# Side-chain preferences of a minibinder against a YqeY-like protein

The target was a YqeY-like protein, or possibly one domain of it, with this sequence: MIYMNLKEQLMADFKQALKDRDETAKNTISLARAAVKQYEVDHREELDDAGIQTLLQKQVKMRNDALSDFEKAGRQDLIDAYKSEIAILKKYLPEQLSTEKIAEIVRETAASMGIEGGKENMGKLMGAVMGKTKGLADGNEVRKQVMAFLG

Its site was almost entirely helical. One stretch, from M11 to Q38, included the nonpolar F14, L18, L31 and A34 and the basic K26, R33 and K37. Another, from M62 to E85, mixed F70, L78 and Y82 with the charged R63, D69 and E85.

The binder had 65 residues and faced this site mainly with the second of its two helices. It began as: SERRRRLREIFEQLRKYIRRMRELERLAARDGDSSEEVREIVRALRQRARRMLARARIILRALRQ

Computed backbone of the complex, before any changes:
């Protein structure tokens, strides 16, 4: 059992970043906490750790997407800043499954369902694998591996 | 095009961040709120907006080629 949930960890880490005058961590964690609060207000619900991790993954993805534009423009200052922020956010995320591990899960899940191939099985297999990999894999990568298996 | 789609997404997110900043600034001014976290959220949102604008300018220049 985890002694402190992610919401509490984010608050504790924000307070530590303030104390340490760690501007990058302070700003990154502030935005993360603000996003969680906004989501909970907008949807009238409380997020659990998995929900918080989903929001943090979106923040990581958005930064990764921006990196290619900054690289093309030679904006090393923004590249370095975003890479630092990504590293901070990833501290709250489980280690993501490798492409190879996702492919293994697809194979195992298909076998348990009696699926050997065929694009007609896309919905069933995709749904099952997404459930097993929630929070641990990019949905686009899962889709790619499911499509590759079904052939 | 793909670049235009990315620009639309950037500006949609910018509007959200600017709206959020204005809401927080209004609340802080009304209550005299000196909460350090609120000020830090506004600072972080402002920085993010500036960085998203920088990205948008890069994409706009690429479209003008």
């Amino acid at each position: 059992m985890i002694y402190m949930n992610l919401k509490e960890q984010l608050m504790a880490d924000f307070k530590q970043a303030l104390k340490d005058r760690d501007e990058t961590a302070k700003n990154t964690i502030s935005l993360a906490r603000a996003a969680v609060k906004q989501y909970e207000v907008d949807h009238r619900e409380e997020l659990d750790d998995a929900g918080i991790q989903t929001l943090l993954q979106k923040q990581v993805k958005m930064r990764n997407d921006a990196l290619s534009d900054f690289e093309k423009a030679g904006r090393q200052d923004l590249i370095d800043a975003y890479k630092s922020e990504i590293a901070i956010l990833k501290k709250y995320l489980p280690e993501q499954l490798s492409t190879e591990k996702i492919a293994e899960i697809v194979r195992e899940t298909a076998a348990s369902m009696g699926i050997e191939g065929g694009k007609e099985n896309m919905g069933k297999l995709m749904g099952a694998v997404m459930g097993k990999t929630k929070g641990l894999a990019d949905g686009n990568e899962v889709r790619k591996q499911v499509m590759a298996f079904l052939g | 095009s793909e670049r235009r789609r990315r620009l639309r997404e950037i500006f949609e997110q910018l509007r959200k961040y600017i709206r959020r900043m204005r809401e927080l600034e209004r609340l802080a001014a009304r209550d005299g709120d000196s909460s350090e976290e609120v000020r830090e959220i506004v600072r972080a949102l402002r920085q993010r907006a500036r960085r998203m604008l920088a990205r948008a300018r890069i994409i706009l220049r690429a479209l003008r080629q």

All structures and effects on binding described here were computed, not measured. Each trial mutated the working design, meaning the best binder so far, and mutated positions always belong to the binder.

## 1. E36D/E40F

In helix 2, E36 lay against target L18, while E40 touched target F14 and L18 and formed a salt bridge with target K26. E36D/E40F was predicted to weaken binding and was dropped. F40 kept the same neighbours without the salt bridge, and the shorter D36 made no lasting contact. Either loss may have contributed, as may the bulk of the ring.

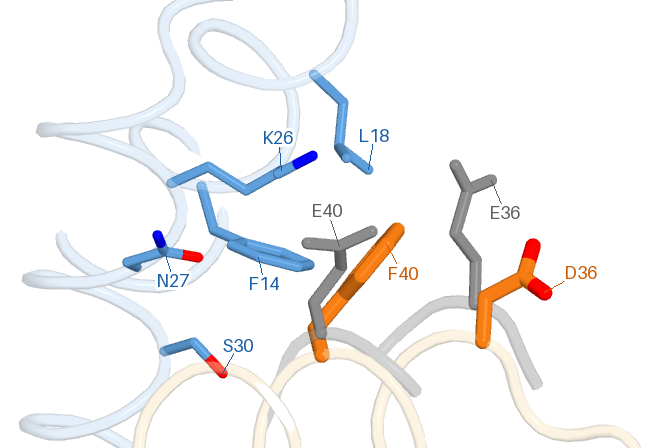
E40F and E36D near target F14, L18 and K26, with old side chains gray, new ones orange and target residues blue. Each close-up shows one of several predicted models, with close polar atoms joined by dashes; the description keeps to bonds found in a majority of the models.

## 2. I41T/R51K

I41 rested on target A34, and R51 lay across target L78 and Y82 while pairing with target E85. Carrying I41T/R51K, the binder was predicted to bind better, and it became the working design. T41 formed hydrogen bonds with target S30, including one involving backbone, and K51 preserved the arginine's contacts. A hydroxyl plausibly suited the neighbouring serine, although the two mutations were not separated.

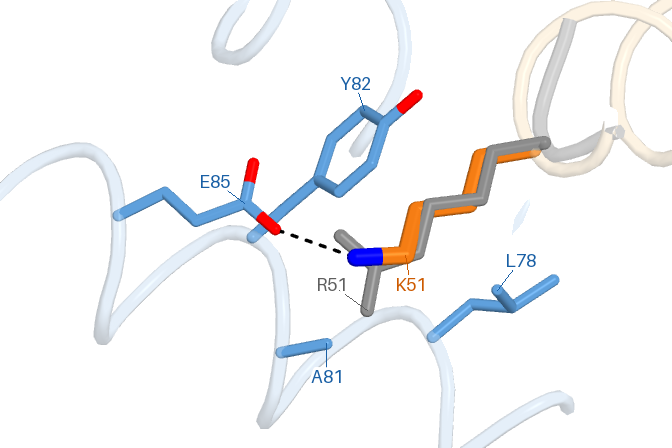
R51K beside target L78, A81, Y82 and E85.

## 3. A54T/R55I

A54 only grazed target F70 and L78. R55 lay along target D65, A66, D69 and F70, with a salt bridge to D69 and a hydrogen bond to the D65 backbone. The computed binding of A54T/R55I was judged far worse. I55 touched target A66, F70 and Y82 but made neither polar bond, and T54 added little. Leaving the target's aspartate without this partner was a likely cost.

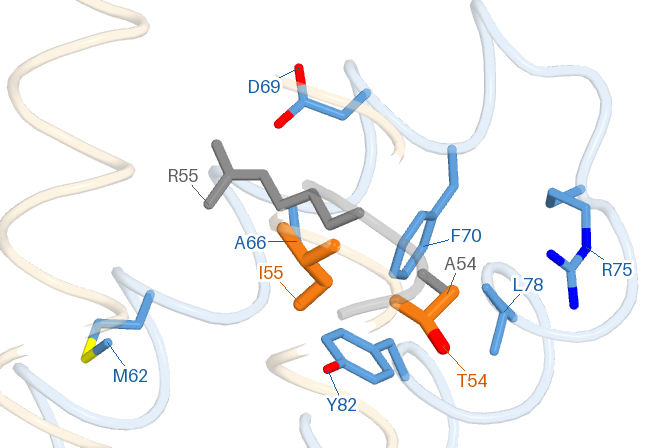
R55I and A54T among target A66, D69, F70, L78 and Y82.

## 4. E37Q/A44I

E37 touched target F14 and formed salt bridges with target R33 and K37, while A44 sat against target N27 and L31. If tested, E37Q/A44I would be expected to fall far behind the working design. Q37 held no lasting contact. I44 reached the same residues as alanine, but binder E40 slipped off target F14 and K26. The branched side chain may have wedged the helices apart, compounding the loss of charge.

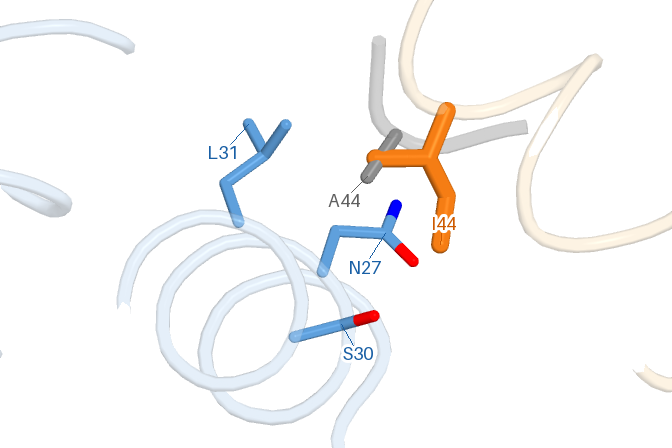
A44I against target N27, S30 and L31.

## 5. A44Y/I59K

A44 was mutated again, together with I59, which leaned on target D69. A44Y/I59K greatly weakened predicted binding. The variant could not be placed on the target with confidence, so its contacts were unknown. A tyrosine may simply have been too large for the space beside target N27 and L31.

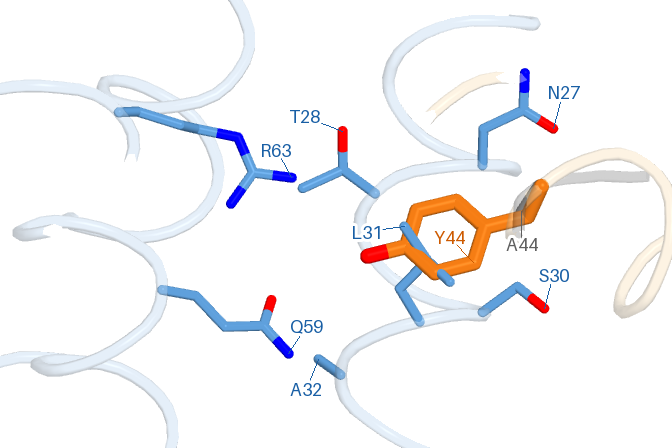
A44Y near target N27, S30 and L31, with the variant overlaid on the earlier design's pose.

## 6. Q13W/A54F

Q13, in helix 1, touched target M62, and A54 lay just within reach of target F70 and L78. With Q13W/A54F, the binder was modelled as binding less well. F54 settled against target F70, A73, R75 and L78, but W13 found no stable partner and binder T41 lost its hydrogen bonds to target S30. The added packing apparently did not repay the losses elsewhere.

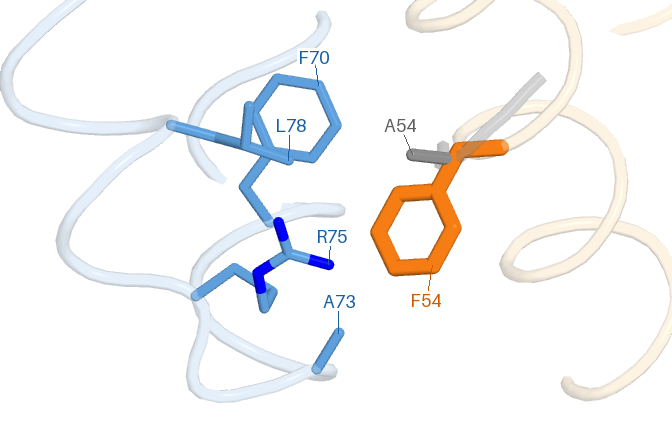
A54F among target F70, A73, R75 and L78.

## 7. L45I/M52V

L45 and M52, in the middle of helix 2, rested on target L31 and M62, respectively. Predicted binding for L45I/M52V was judged far worse, and no reliable bound arrangement emerged. Both replacements branch at the β-carbon, which suits helices less well and may have spoiled the fit, but there were no contacts to confirm this.

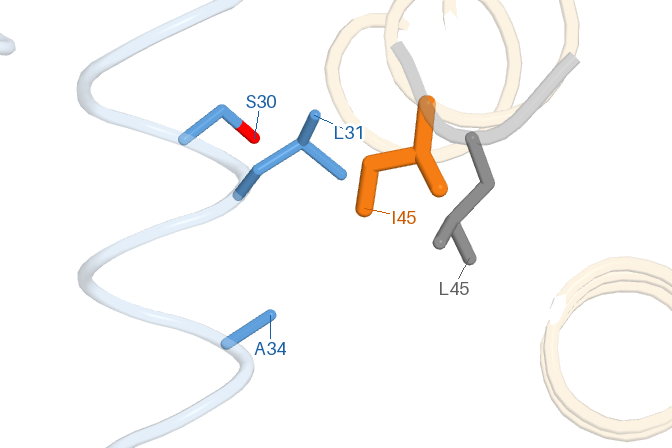
L45I near target S30, L31 and A34, with the variant overlaid on the earlier design's pose.

## 8. A44V/L45F

A44 and L45 both touched target L31, and A44 also met target N27. A44V/L45F would be expected to trail the working design. V44 additionally reached target S30 and F45 reached target A34, yet binder E37 lost its salt bridges and its contact with target F14. Extra bulk in the middle of the helix may have displaced its N-terminal end.

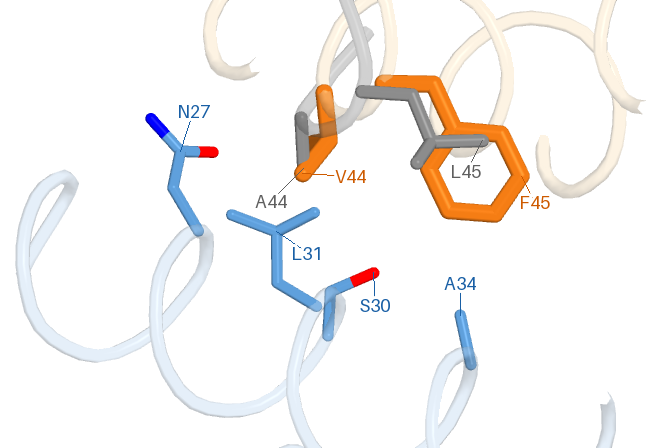
A44V and L45F facing target N27, S30, L31 and A34.

## 9. E40R/I59L

E40 touched target F14 and paired with target K26, while I59 lay on target D69. E40R/I59L weakened binding in the prediction. L59 kept the existing contact, whereas R40 touched target F14 and L18 but left K26. A long, positive side chain probably fitted poorly next to that lysine.

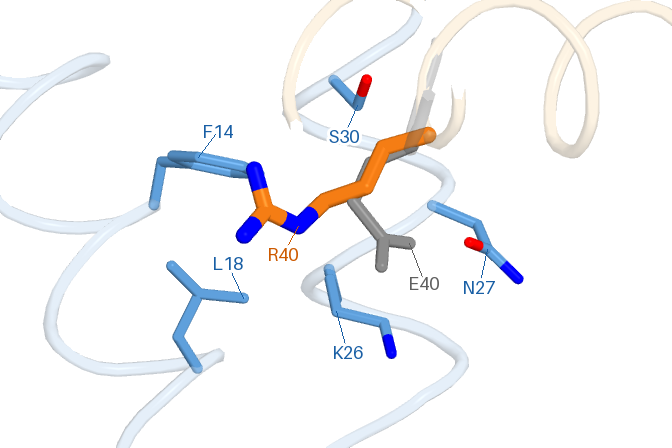
E40R near target F14, L18 and K26.

## 10. Y17K/A44M

Y17, in helix 1, only brushed target M62, and A44 still faced target N27 and L31. Carrying Y17K/A44M, the binder was predicted to bind far worse. K17 made no persistent contact. M44 gained no new partners, and binder E40 lost target F14. Every enlargement of A44 had accompanied a decline, which suggested a tight space, though each came with a second mutation.

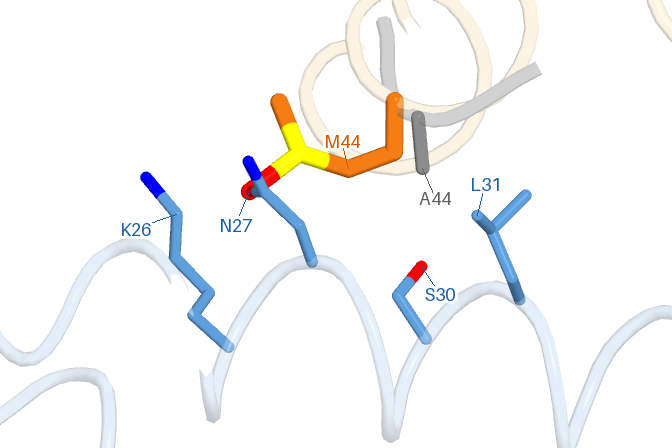
A44M beside target K26, N27, S30 and L31.

## 11. L45Y/R48D

L45 touched target L31. R48 also lay on L31 and hydrogen-bonded to target Y82, but it pressed against the like-charged target R63. The computed binding of L45Y/R48D was judged better, and both mutations joined the working design. Y45 covered target L31 and A34, while D48 stayed on L31 and formed a salt bridge with R63. Turning repulsion into attraction plausibly outweighed both the nearness of D48 to target E85 and the loss of the hydrogen bonds from binder T41.

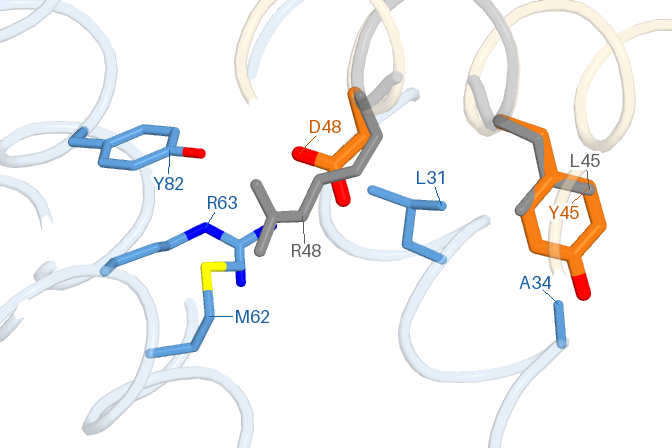
R48D and L45Y near target L31, A34, R63 and Y82.

## 12. R6K/Y45M

R6, in helix 1, paired with target D69, and Y45 spanned target L31 and A34. If tested, R6K/Y45M should come out about level with the working design, according to the prediction, so it was not adopted. K6 retained the salt bridge, and M45 touched only L31. The ring thus seemed dispensable, pointing indirectly to R48D as the source of the preceding gain.

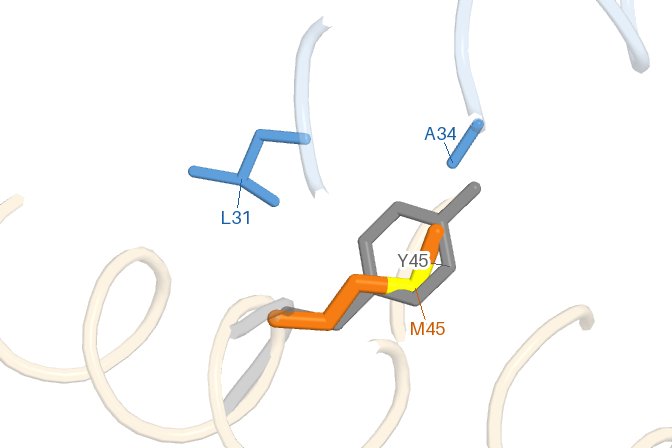
Y45M against target L31 and A34.

## 13. E40A/R55Y

E40 touched target F14, L18 and K26, and R55 lay on target A66, D69 and F70; each made a salt bridge. E40A/R55Y had little effect on predicted binding and was set aside. A40 kept only F14. Y55 preserved the arginine's packing and, unlike the earlier isoleucine, hydrogen-bonded to D69. Unless opposing effects cancelled, neither salt bridge was essential, so the earlier replacements at position 40 may have suffered more from their size.

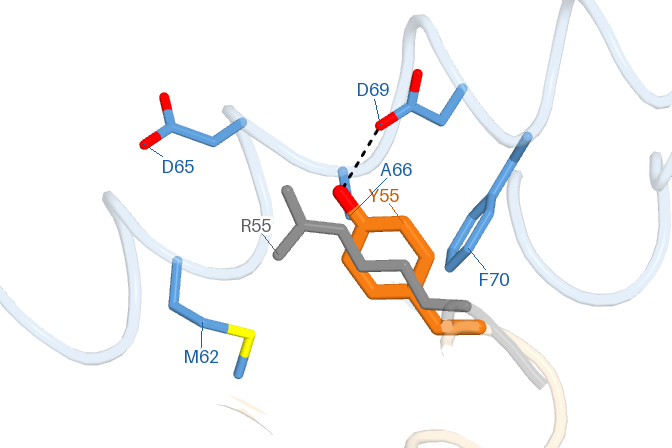
R55Y beside target D65, A66, D69 and F70.

## 14. Y17I/Q47N

Y17 now grazed target L31, and Q47, in helix 2, hydrogen-bonded to target N27. With Y17I/Q47N, the binder was expected to bind much like the working design, which was retained. I17 had no stable contact, and the shorter N47 scarcely reached N27. Binder R20 regained a hydrogen bond to target Q38, while binder D48 lost its salt bridge and moved away from target E85. Removing R48 may therefore have mattered more than forming that bridge.

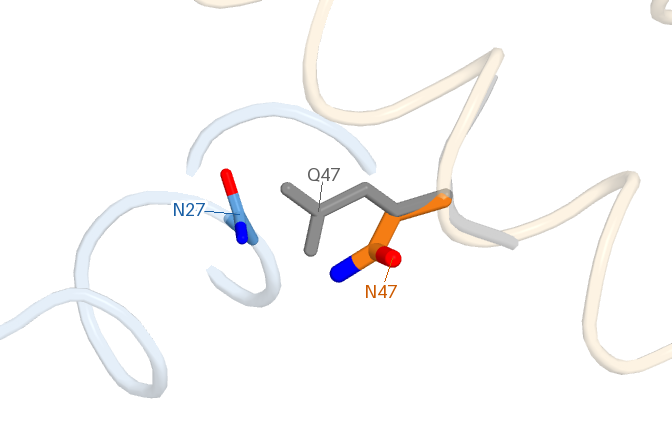
Q47N next to target N27.

## 15. R6K/R20Q

In helix 1, R6 paired with target D69 and R20 rested on target Q38. The modelled binding of R6K/R20Q was judged roughly equivalent, and the working design stood. K6 again kept the salt bridge, and Q20 stayed on Q38 and added a hydrogen bond. Both positions appeared to accept substitutes that maintained the contact.

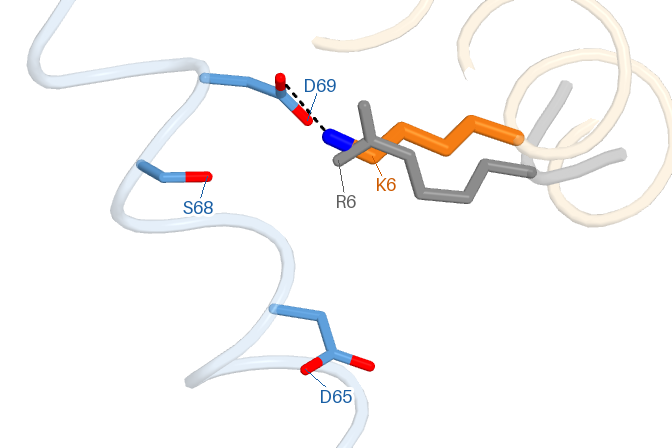
R6K near target D65, S68 and D69.

## 16. E37D/E40Q

E37 paired with target R33 and K37, and E40 with target K26; both touched target F14. E37D/E40Q would be expected to finish about level with the working design and was not kept. D37 lost its salt bridges and only skimmed F14. Q40 stayed on F14 and K26 and hydrogen-bonded to target N27. These ion pairs were perhaps too exposed to contribute much, which also suggested that A44I was the more damaging mutation in trial 4.

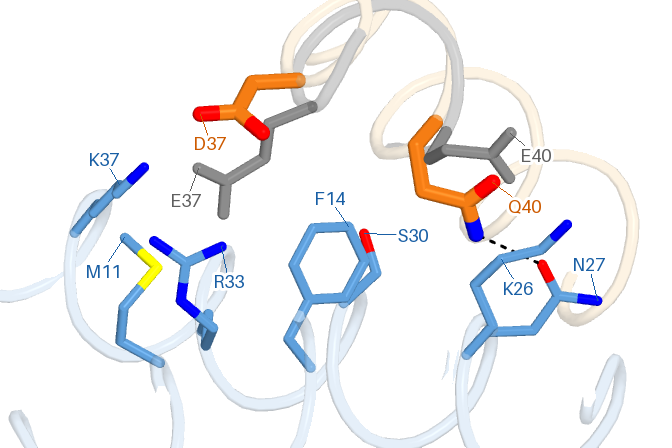
E40Q and E37D near target F14, K26, N27, R33 and K37.

## The final design and what the target favored

The best design came from trial 11 and carried I41T/L45Y/R48D/R51K. Its interface was modelled with confidence, and its predicted binding was far better than that of the starting design. Its sequence was: SERRRRLREIFEQLRKYIRRMRELERLAARDGDSSEEVRETVRAYRQDARKMLARARIILRALRQ

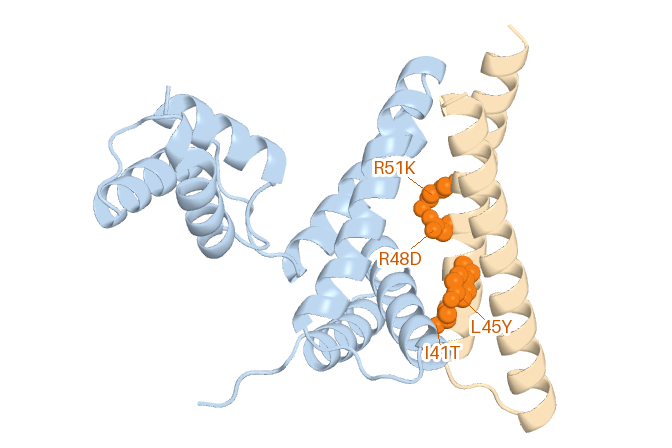
The final complex, with the target pale blue, the binder pale orange and side chains that differ from the start shown as orange spheres.

Helix 2 carried most of the interface, and because mutations came in pairs, the preferences at single positions remain inferences. The predictions favored alanine at binder position 44, against target N27 and L31, and tyrosine or methionine at 45, over L31. At 48 they favored aspartate over arginine beside target R63. Threonine at 41 and lysine at 51, the latter spanning target L78, Y82 and E85, were favored as a pair, although the threonine's hydrogen bonds did not persist.

Position 55 suited a side chain able both to pack on target A66 and F70 and to bond with D69, as arginine and tyrosine did. Binder I58, which was never varied, and I59 added nonpolar packing nearby. Positions 6, 17, 20, 37, 40 and 47 tolerated some substitution. The predictions argued against enlarging A44, placing a large aromatic or basic residue at 40, introducing β-branching at 45 and 52 together, or leaving target D69 without a polar partner at 55.